# Side-chain substitutions in a minibinder against RsfS

The target is ribosomal silencing factor RsfS from Spirochaetales.

Target sequence: MEKTVKEMALEIAKLMEDGKGTDVCVLDVSELNSWTDYFVIATVSSGPHWQGLYKEIKDYIKDTDLEIHKIHNKTSQGNDWNLIDLGPIVVHLMSQEARDFYELEKLWHAGKKIM

Starting minibinder sequence: SDNLSGADLTKIYIFAQDAIYDASETAKIIREHGKEGGEEAFEEIKATKEEVIQLAKDLATSKTKMIRLLAERLREFVAELEKALEEVERLLAQ

Backbone model:
Amino acid sequence: MEKTVKEMALEIAKLMEDGKGTDVCVLDVSELNSWTDYFVIATVSSGPHWQGLYKEIKDYIKDTDLEIHKIHNKTSQGNDWNLIDLGPIVVHLMSQEARDFYELEKLWHAGKKIM
Amino acid sequence: SDNLSGADLTKIYIFAQDAIYDASETAKIIREHGKEGGEEAFEEIKATKEEVIQLAKDLATSKTKMIRLLAERLREFVAELEKALEEVERLLAQ
Repeated sequence: MEKTVKEMALEIAKLMEDGKGTDVCVLDVSELNSWTDYFVIATVSSGPHWQGLYKEIKDYIKDTDLEIHKIHNKTSQGNDWNLIDLGPIVVHLMSQEARDFYELEKLWHAGKKIM
Repeated sequence: SDNLSGADLTKIYIFAQDAIYDASETAKIIREHGKEGGEEAFEEIKATKEEVIQLAKDLATSKTKMIRLLAERLREFVAELEKALEEVERLLAQ
């Protein structure tokens, strides 16, 4: 049977945890819009760290219908933010400083935290 | 406006918050190191504020709830930007 988008978001979150991402969070935003179903948010410690997690995501999606549509990186003032757009799932890999400053979960508090 | 993905909305959010950070840092620099460059920073941040105002207006009429939530947050950010810019302006006038 094919995996649901929810199952894939949770499995990607597990990959982030296994790869030593911290404060891993999954938000269900599917009732709030028609394009994105889930945000997966994790804290990373360095450029090589997020790049290693990105490699794990690439390997994971090979057997799925997910595609990398866009990658966006921001590095300024120590506020590192790395966005990986998989279509229905968007992964945010952020430094602790960026995590604290942007408070992305609070922006989308109307979504349902499922992890 | 209804073609914006969660990734697009996140980028807009970060753009607006970075402006608040820039205004706060400008005030700190003026207090600690003096006014040099402060007027230029003030004008750049004012221009960014106007962009955020326009984004909030453009997004406020969206049929998509997530986009309207962002528009609401952008309006709150404009208020924060205005307070930070008032502080920068006060420091420059000393």

Every structure and binding outcome described here is computed, and none has been measured.

## The binder's first and third helices

With Q17M in place, the target is predicted to be engaged about as well as by the starting design. Gln17, in the binder's first helix, rests against target Phe101 and Tyr102. Methionine might be expected to suit those rings, but this candidate cannot be placed reliably on the target, and glutamine stays.

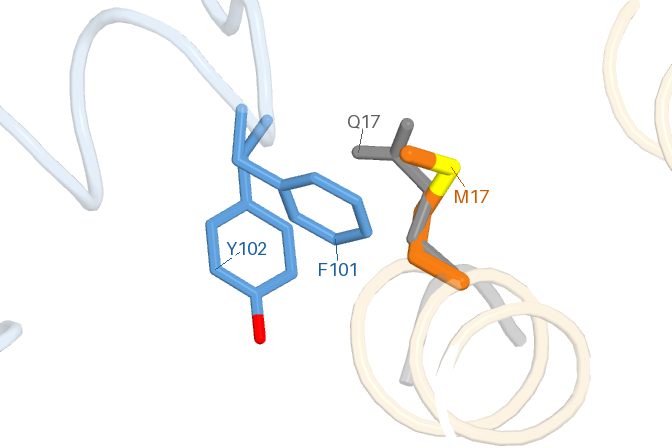
Q17M beside target Phe101 and Tyr102, with the old side chain in gray, the new one in orange and target residues in blue. Here and below, any dashes link polar atoms that lie close in one sampled model; only those that persist from model to model count as bonds in the text.

The L9A/L70F/R73P change hurts predicted binding. In the starting design, binder Leu9 lies against target Trp108, while from the third helix Leu70 grazes the same ring and Arg73 meets target Leu107. The candidate's binding mode is uncertain. Alanine offers less nonpolar surface and proline can disrupt a helix, but no single substitution can be blamed.

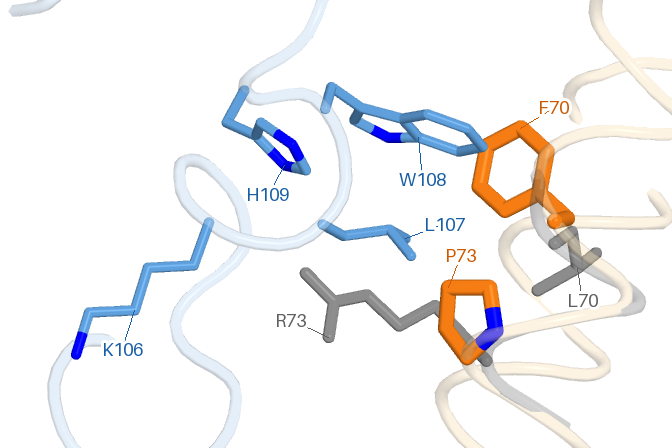
L70F and R73P, overlaid on the earlier design's pose, near target Lys106, Leu107, Trp108 and His109.

Modeling suggests that N3S/S5K/D18I loosens binding relative to the starting design. Binder loop residues Asn3 and Ser5 only brush the target around Trp35, whereas Asp18 in the first helix hydrogen-bonds to target Tyr102. Isoleucine cannot make that bond, a plausible cost, although the three changes are not separated and no dependable complex emerges.

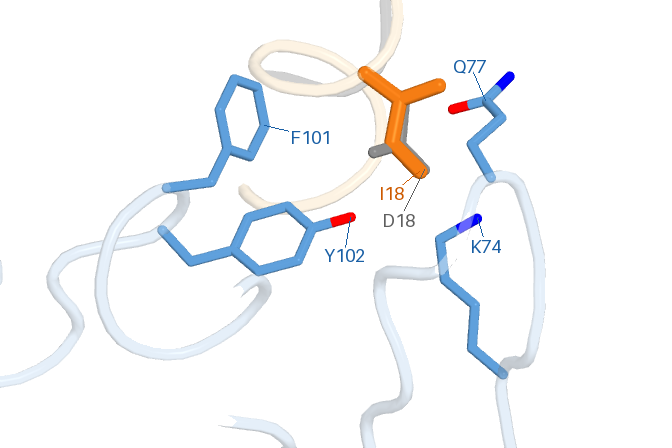
D18I, overlaid on the earlier design's pose, near target Lys74, Gln77, Phe101 and Tyr102.

For L4V/Y13F/I14E, the computed effect on binding is unfavorable. Binder Leu4 is peripheral, but Tyr13 hydrogen-bonds to the backbone of target Tyr102, and binder Ile14 sits against target Trp81 and Tyr102. Phenylalanine lacks the bonding hydroxyl, and glutamate brings a charge next to aromatic rings. With the new contacts unresolved, the share of each is unknown.

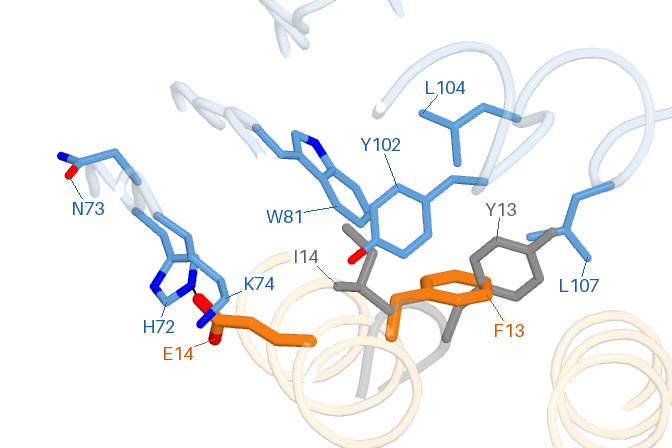
Y13F and I14E with target residues including His72, Lys74, Trp81, Tyr102 and Leu107.

The predicted affinity of Y13Q/I14H/K65T trails that of the starting design. The binder gives up the Tyr13 ring, which lies among target Tyr102, Leu104 and Leu107, together with nonpolar Ile14. Its Lys65, in the third helix, only skims target Leu32. Lost hydrophobic contact is a reasonable inference, though there is no trustworthy model to confirm it.

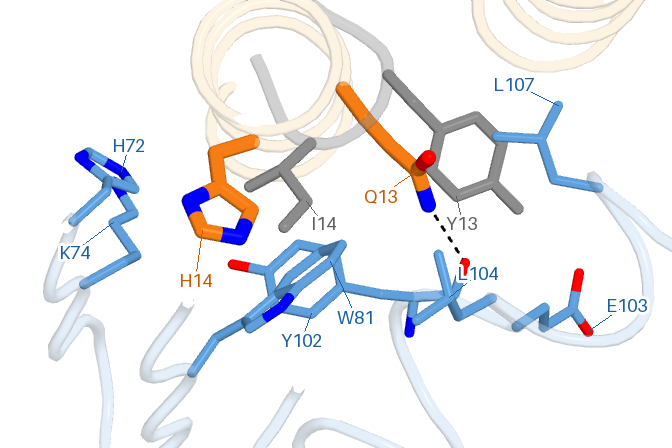
Y13Q and I14H with target residues including Trp81, Tyr102, Leu104 and Leu107.

With A7H in place, the target is expected to be engaged less well. Ala7, early in the binder's first helix, fits against target Leu83 and Asp85. The histidine candidate finds no well-defined position, perhaps because a ring is too large for a site that accommodates a methyl group.

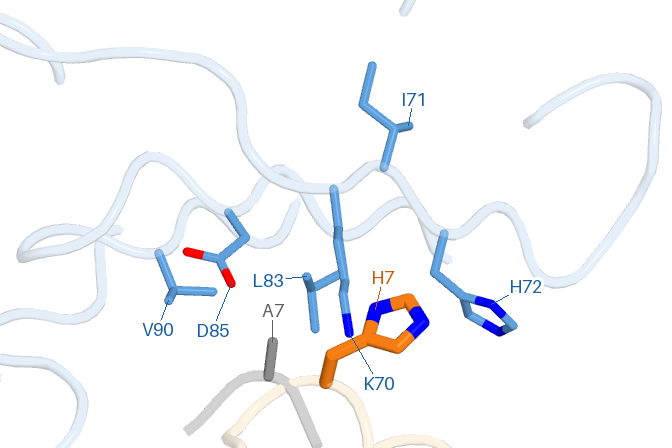
A7H with target residues including Lys70, His72, Leu83 and Asp85.

The L4M/T10W/K65W change weakens computed binding. Binder Leu4 and Lys65 make only glancing contacts, but Thr10 is surrounded by target Trp81, Leu83, His92 and Leu104. Tryptophan may overfill this space, a tentative reading given the accompanying substitutions and the candidate's uncertain placement.

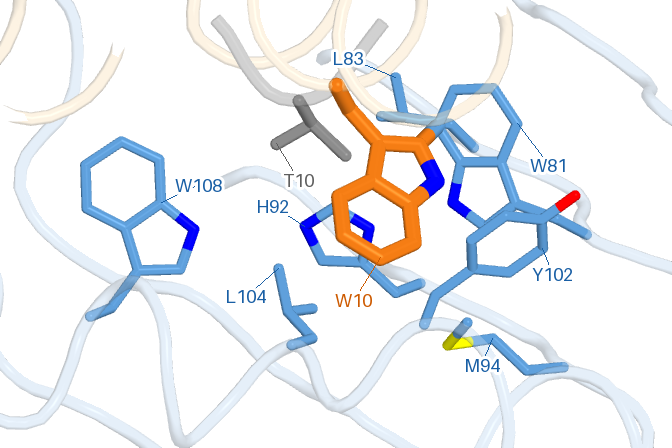
T10W with target residues including Trp81, Leu83, His92 and Leu104.

Modeling suggests that L70W alone loosens binding compared with the starting design, which remains the best so far. Binder Leu70 hardly reaches target Trp108, and a larger ring could in principle close the gap. No reliable complex results, however, so the contacts do not explain the loss.

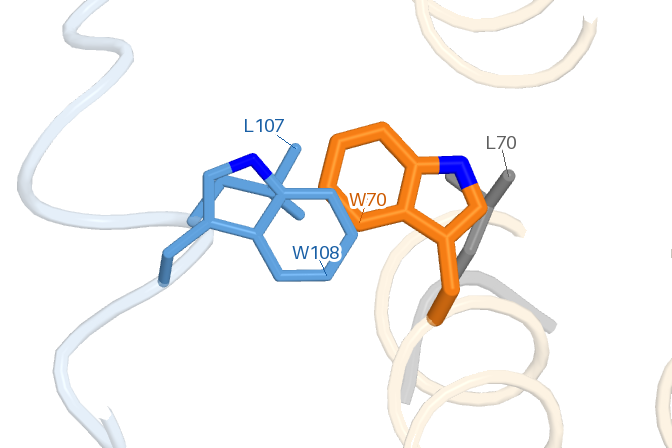
L70W, overlaid on the earlier design's pose, near target Leu107 and Trp108.

For Q17K, the predicted effect is strongly favorable, and this candidate becomes the best design so far. Binder Lys17 lies against target Phe101 and Tyr102, just as glutamine does. Elsewhere, hydrogen bonds appear from the binder's Leu4 backbone to target Asn33 and from its Asp18 to target Ser76. Since methionine is also long and flexible yet brings no gain, the charged amino group probably matters.

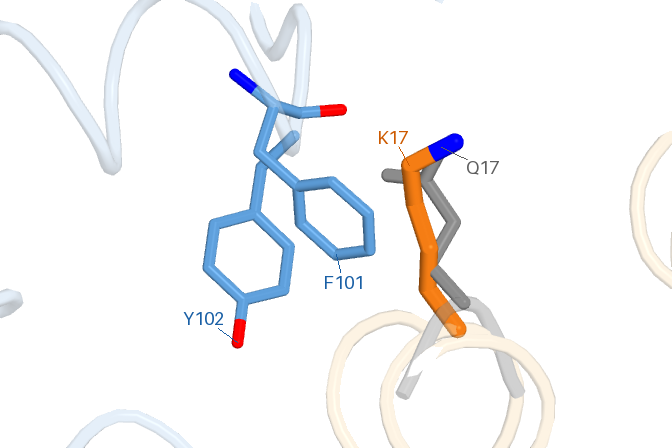
Q17K beside target Phe101 and Tyr102.

## The start of the first helix and the target's strands

The computed affinity conferred by T10L falls short of that of the Q17K design, so threonine stays. Binder Leu10 keeps the contacts with target Trp81 and Leu83 but loses His92. Backbone hydrogen bonds from binder Leu4 and Gly6 to target Asn33 and Thr36 also disappear, although binder Thr64 and Met66 gain contacts. The bulkier side chain may shift the end of the helix.

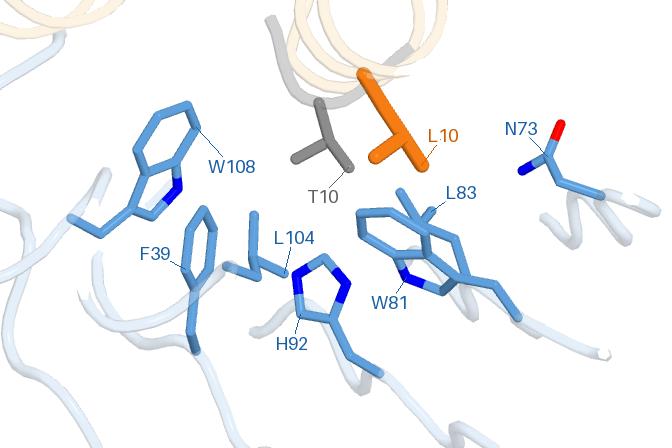
T10L with target residues including Phe39, Trp81, Leu83 and His92.

With G6I in place, the target is predicted to be engaged far better, and the substitution is carried forward with Q17K. Binder Gly6 offers only a backbone hydrogen bond to target Thr36, whereas Ile6 nestles against target Trp35, Phe39 and Val90. Binder Ile14 also gains contact with target Lys74 and Tyr102. Covering a hydrophobic patch appears to outweigh the contacts lost at binder Asn3, Leu4 and Ala7.

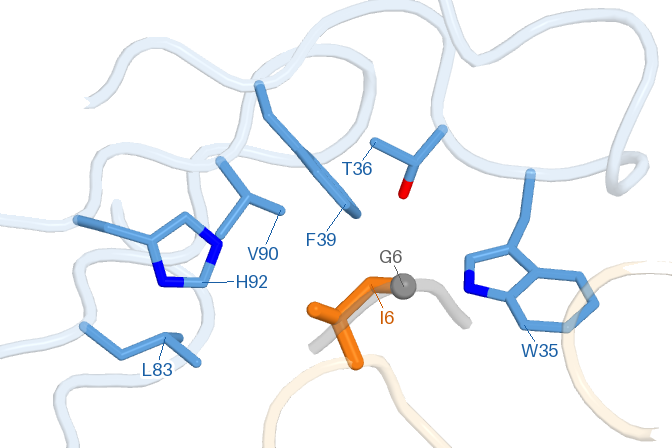
G6I with target residues including Trp35, Thr36, Phe39 and Val90.

## The middle of the first helix and the third-helix flank

The I14Q/T64V/F77V change helps predicted binding, and all three substitutions join the best design so far. Binder Gln14 retains isoleucine's contacts with target Lys74, Trp81 and Tyr102 and adds a hydrogen bond to target His72. In the binder's loop, Val64 meets target Asn33 and Trp35 as threonine does, while position 77 has no persistent target contact. Binder Leu9 now touches target Trp108, and binder Arg73 forms a salt bridge with target Glu103. The His72 bond is an attractive explanation, but its contribution is not isolated.

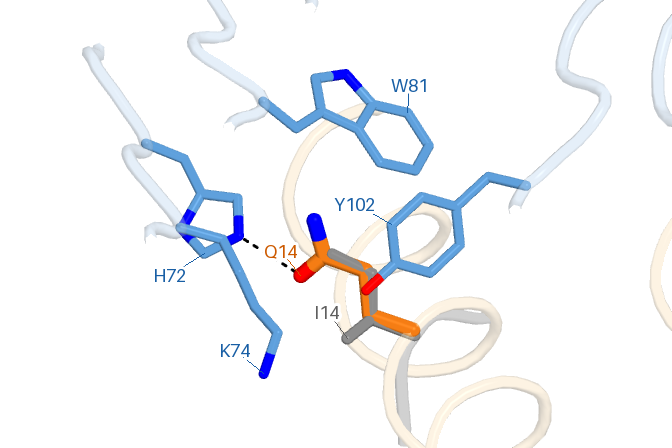
I14Q with target His72, Lys74, Trp81 and Tyr102.

The modeled complex suggests that K65V leaves binding essentially unchanged, and it is not kept. Valine leans on target Leu32 as the binder's lysine does. The contact between binder Leu9 and target Trp108 lapses without evident cost.

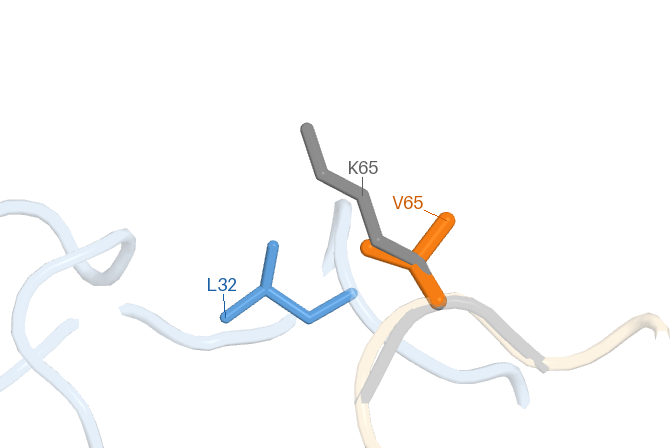
K65V beside target Leu32.

For K65Q, the computed effect is neutral, and lysine again stays. Glutamine also preserves the contact with target Leu32. Charged, nonpolar and neutral polar side chains all serve, which suggests that this contact depends little on their chemistry.

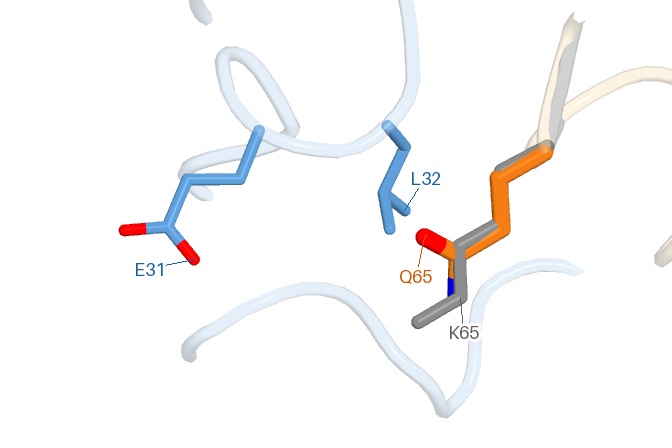
K65Q beside target Glu31 and Leu32.

The predicted affinity of L70R falls far below that of the best design so far. Binder Leu70 makes only slight contact with target Leu107 and Trp108, yet the arginine candidate has no dependable binding mode. Since tryptophan also fares worse, leucine's size and nonpolar character may support local packing, possibly within the binder itself. The contacts alone do not account for so large a loss.

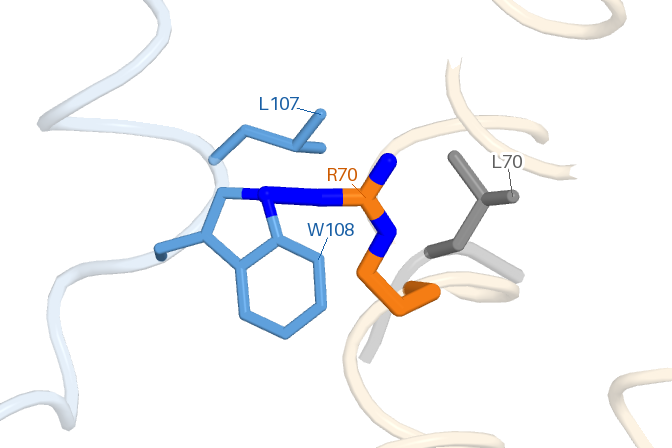
L70R near target Leu107 and Trp108.

With Q14D in place, modeled engagement of the target is far worse. Binder Asp14 gains a salt bridge with target Lys74 and a hydrogen bond to target Tyr102, but loses glutamine's bond to His72 and contact with Trp81. Binder Asp18 also loses its own bond to Tyr102. The shorter side chain apparently cannot span the site, and its new polar contacts do not compensate.

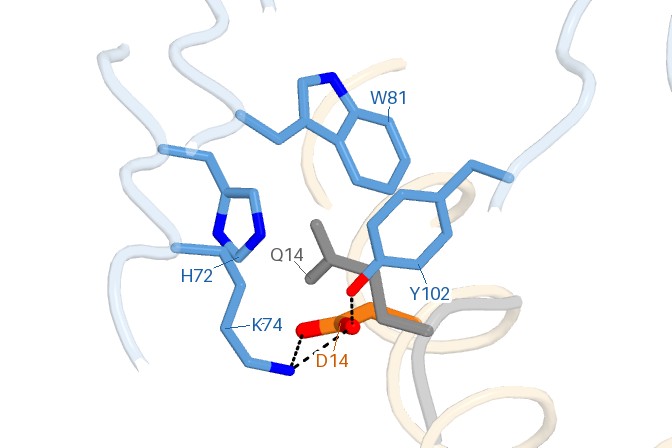
Q14D with target His72, Lys74, Trp81 and Tyr102.

The Q14E change is neutral for predicted binding, so glutamine is retained. Binder Glu14 keeps the hydrogen bond to target His72 and the contacts with Lys74 and Trp81, though not Tyr102. Glutamate shares aspartate's charge and glutamine's length, so reach appears to matter more than charge. This also cautions against blaming glutamate alone for the L4V/Y13F/I14E result.

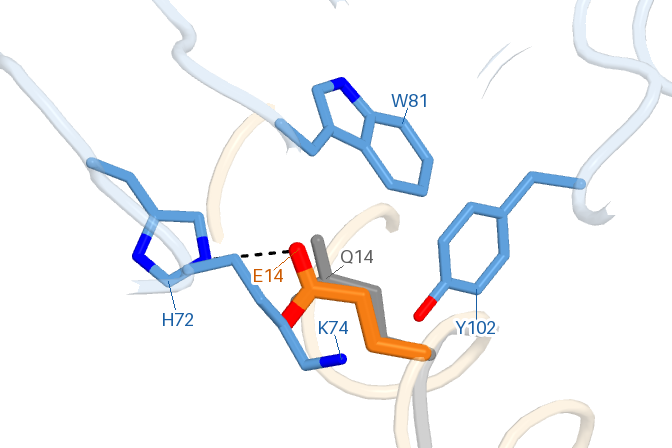
Q14E with target His72, Lys74, Trp81 and Tyr102.

## The whole interface

The best design overall carries G6I/I14Q/Q17K/T64V/F77V. It is predicted to bind far better than the starting design, and its interface is modeled with confidence.

Final sequence: SDNLSIADLTKIYQFAKDAIYDASETAKIIREHGKEGGEEAFEEIKATKEEVIQLAKDLATSKVKMIRLLAERLREVVAELEKALEEVERLLAQ

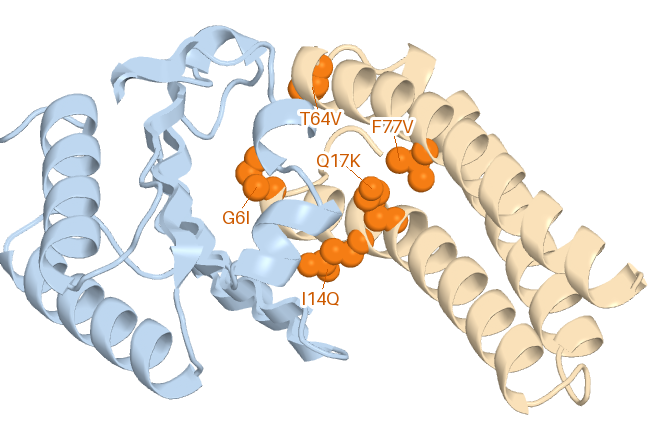
The final complex, with the target in pale blue, the binder in pale orange and side chains that differ from the start as orange spheres.

The predictions favor a first helix that begins with a hydrophobic side chain, Ile6, against target Phe39 and Val90, followed by compact Ala7 and Thr10 near target Leu83. Further along, they favor keeping binder Tyr13 and Asp18, which both hydrogen-bond to target Tyr102. Binder position 14 suits glutamine or glutamate, long enough to reach target His72 while lying against Trp81. Position 17 suits lysine, which in the final model hydrogen-bonds to the backbone of target Phe101.

On the third helix, binder Met66 sits among target Val29, Leu32, Phe39 and Trp108, although no candidate tests a replacement. Binder Arg73 pairs with target Glu103, position 70 is best left as leucine, and position 65 tolerates variety. The predictions argue against added bulk at binder positions 7 and 10, aspartate at 14, and tryptophan or arginine at 70. Less certainly, because these changes come only in combinations, they also disfavor removing the hydrogen-bonding groups at 13 and 18 or placing proline at 73.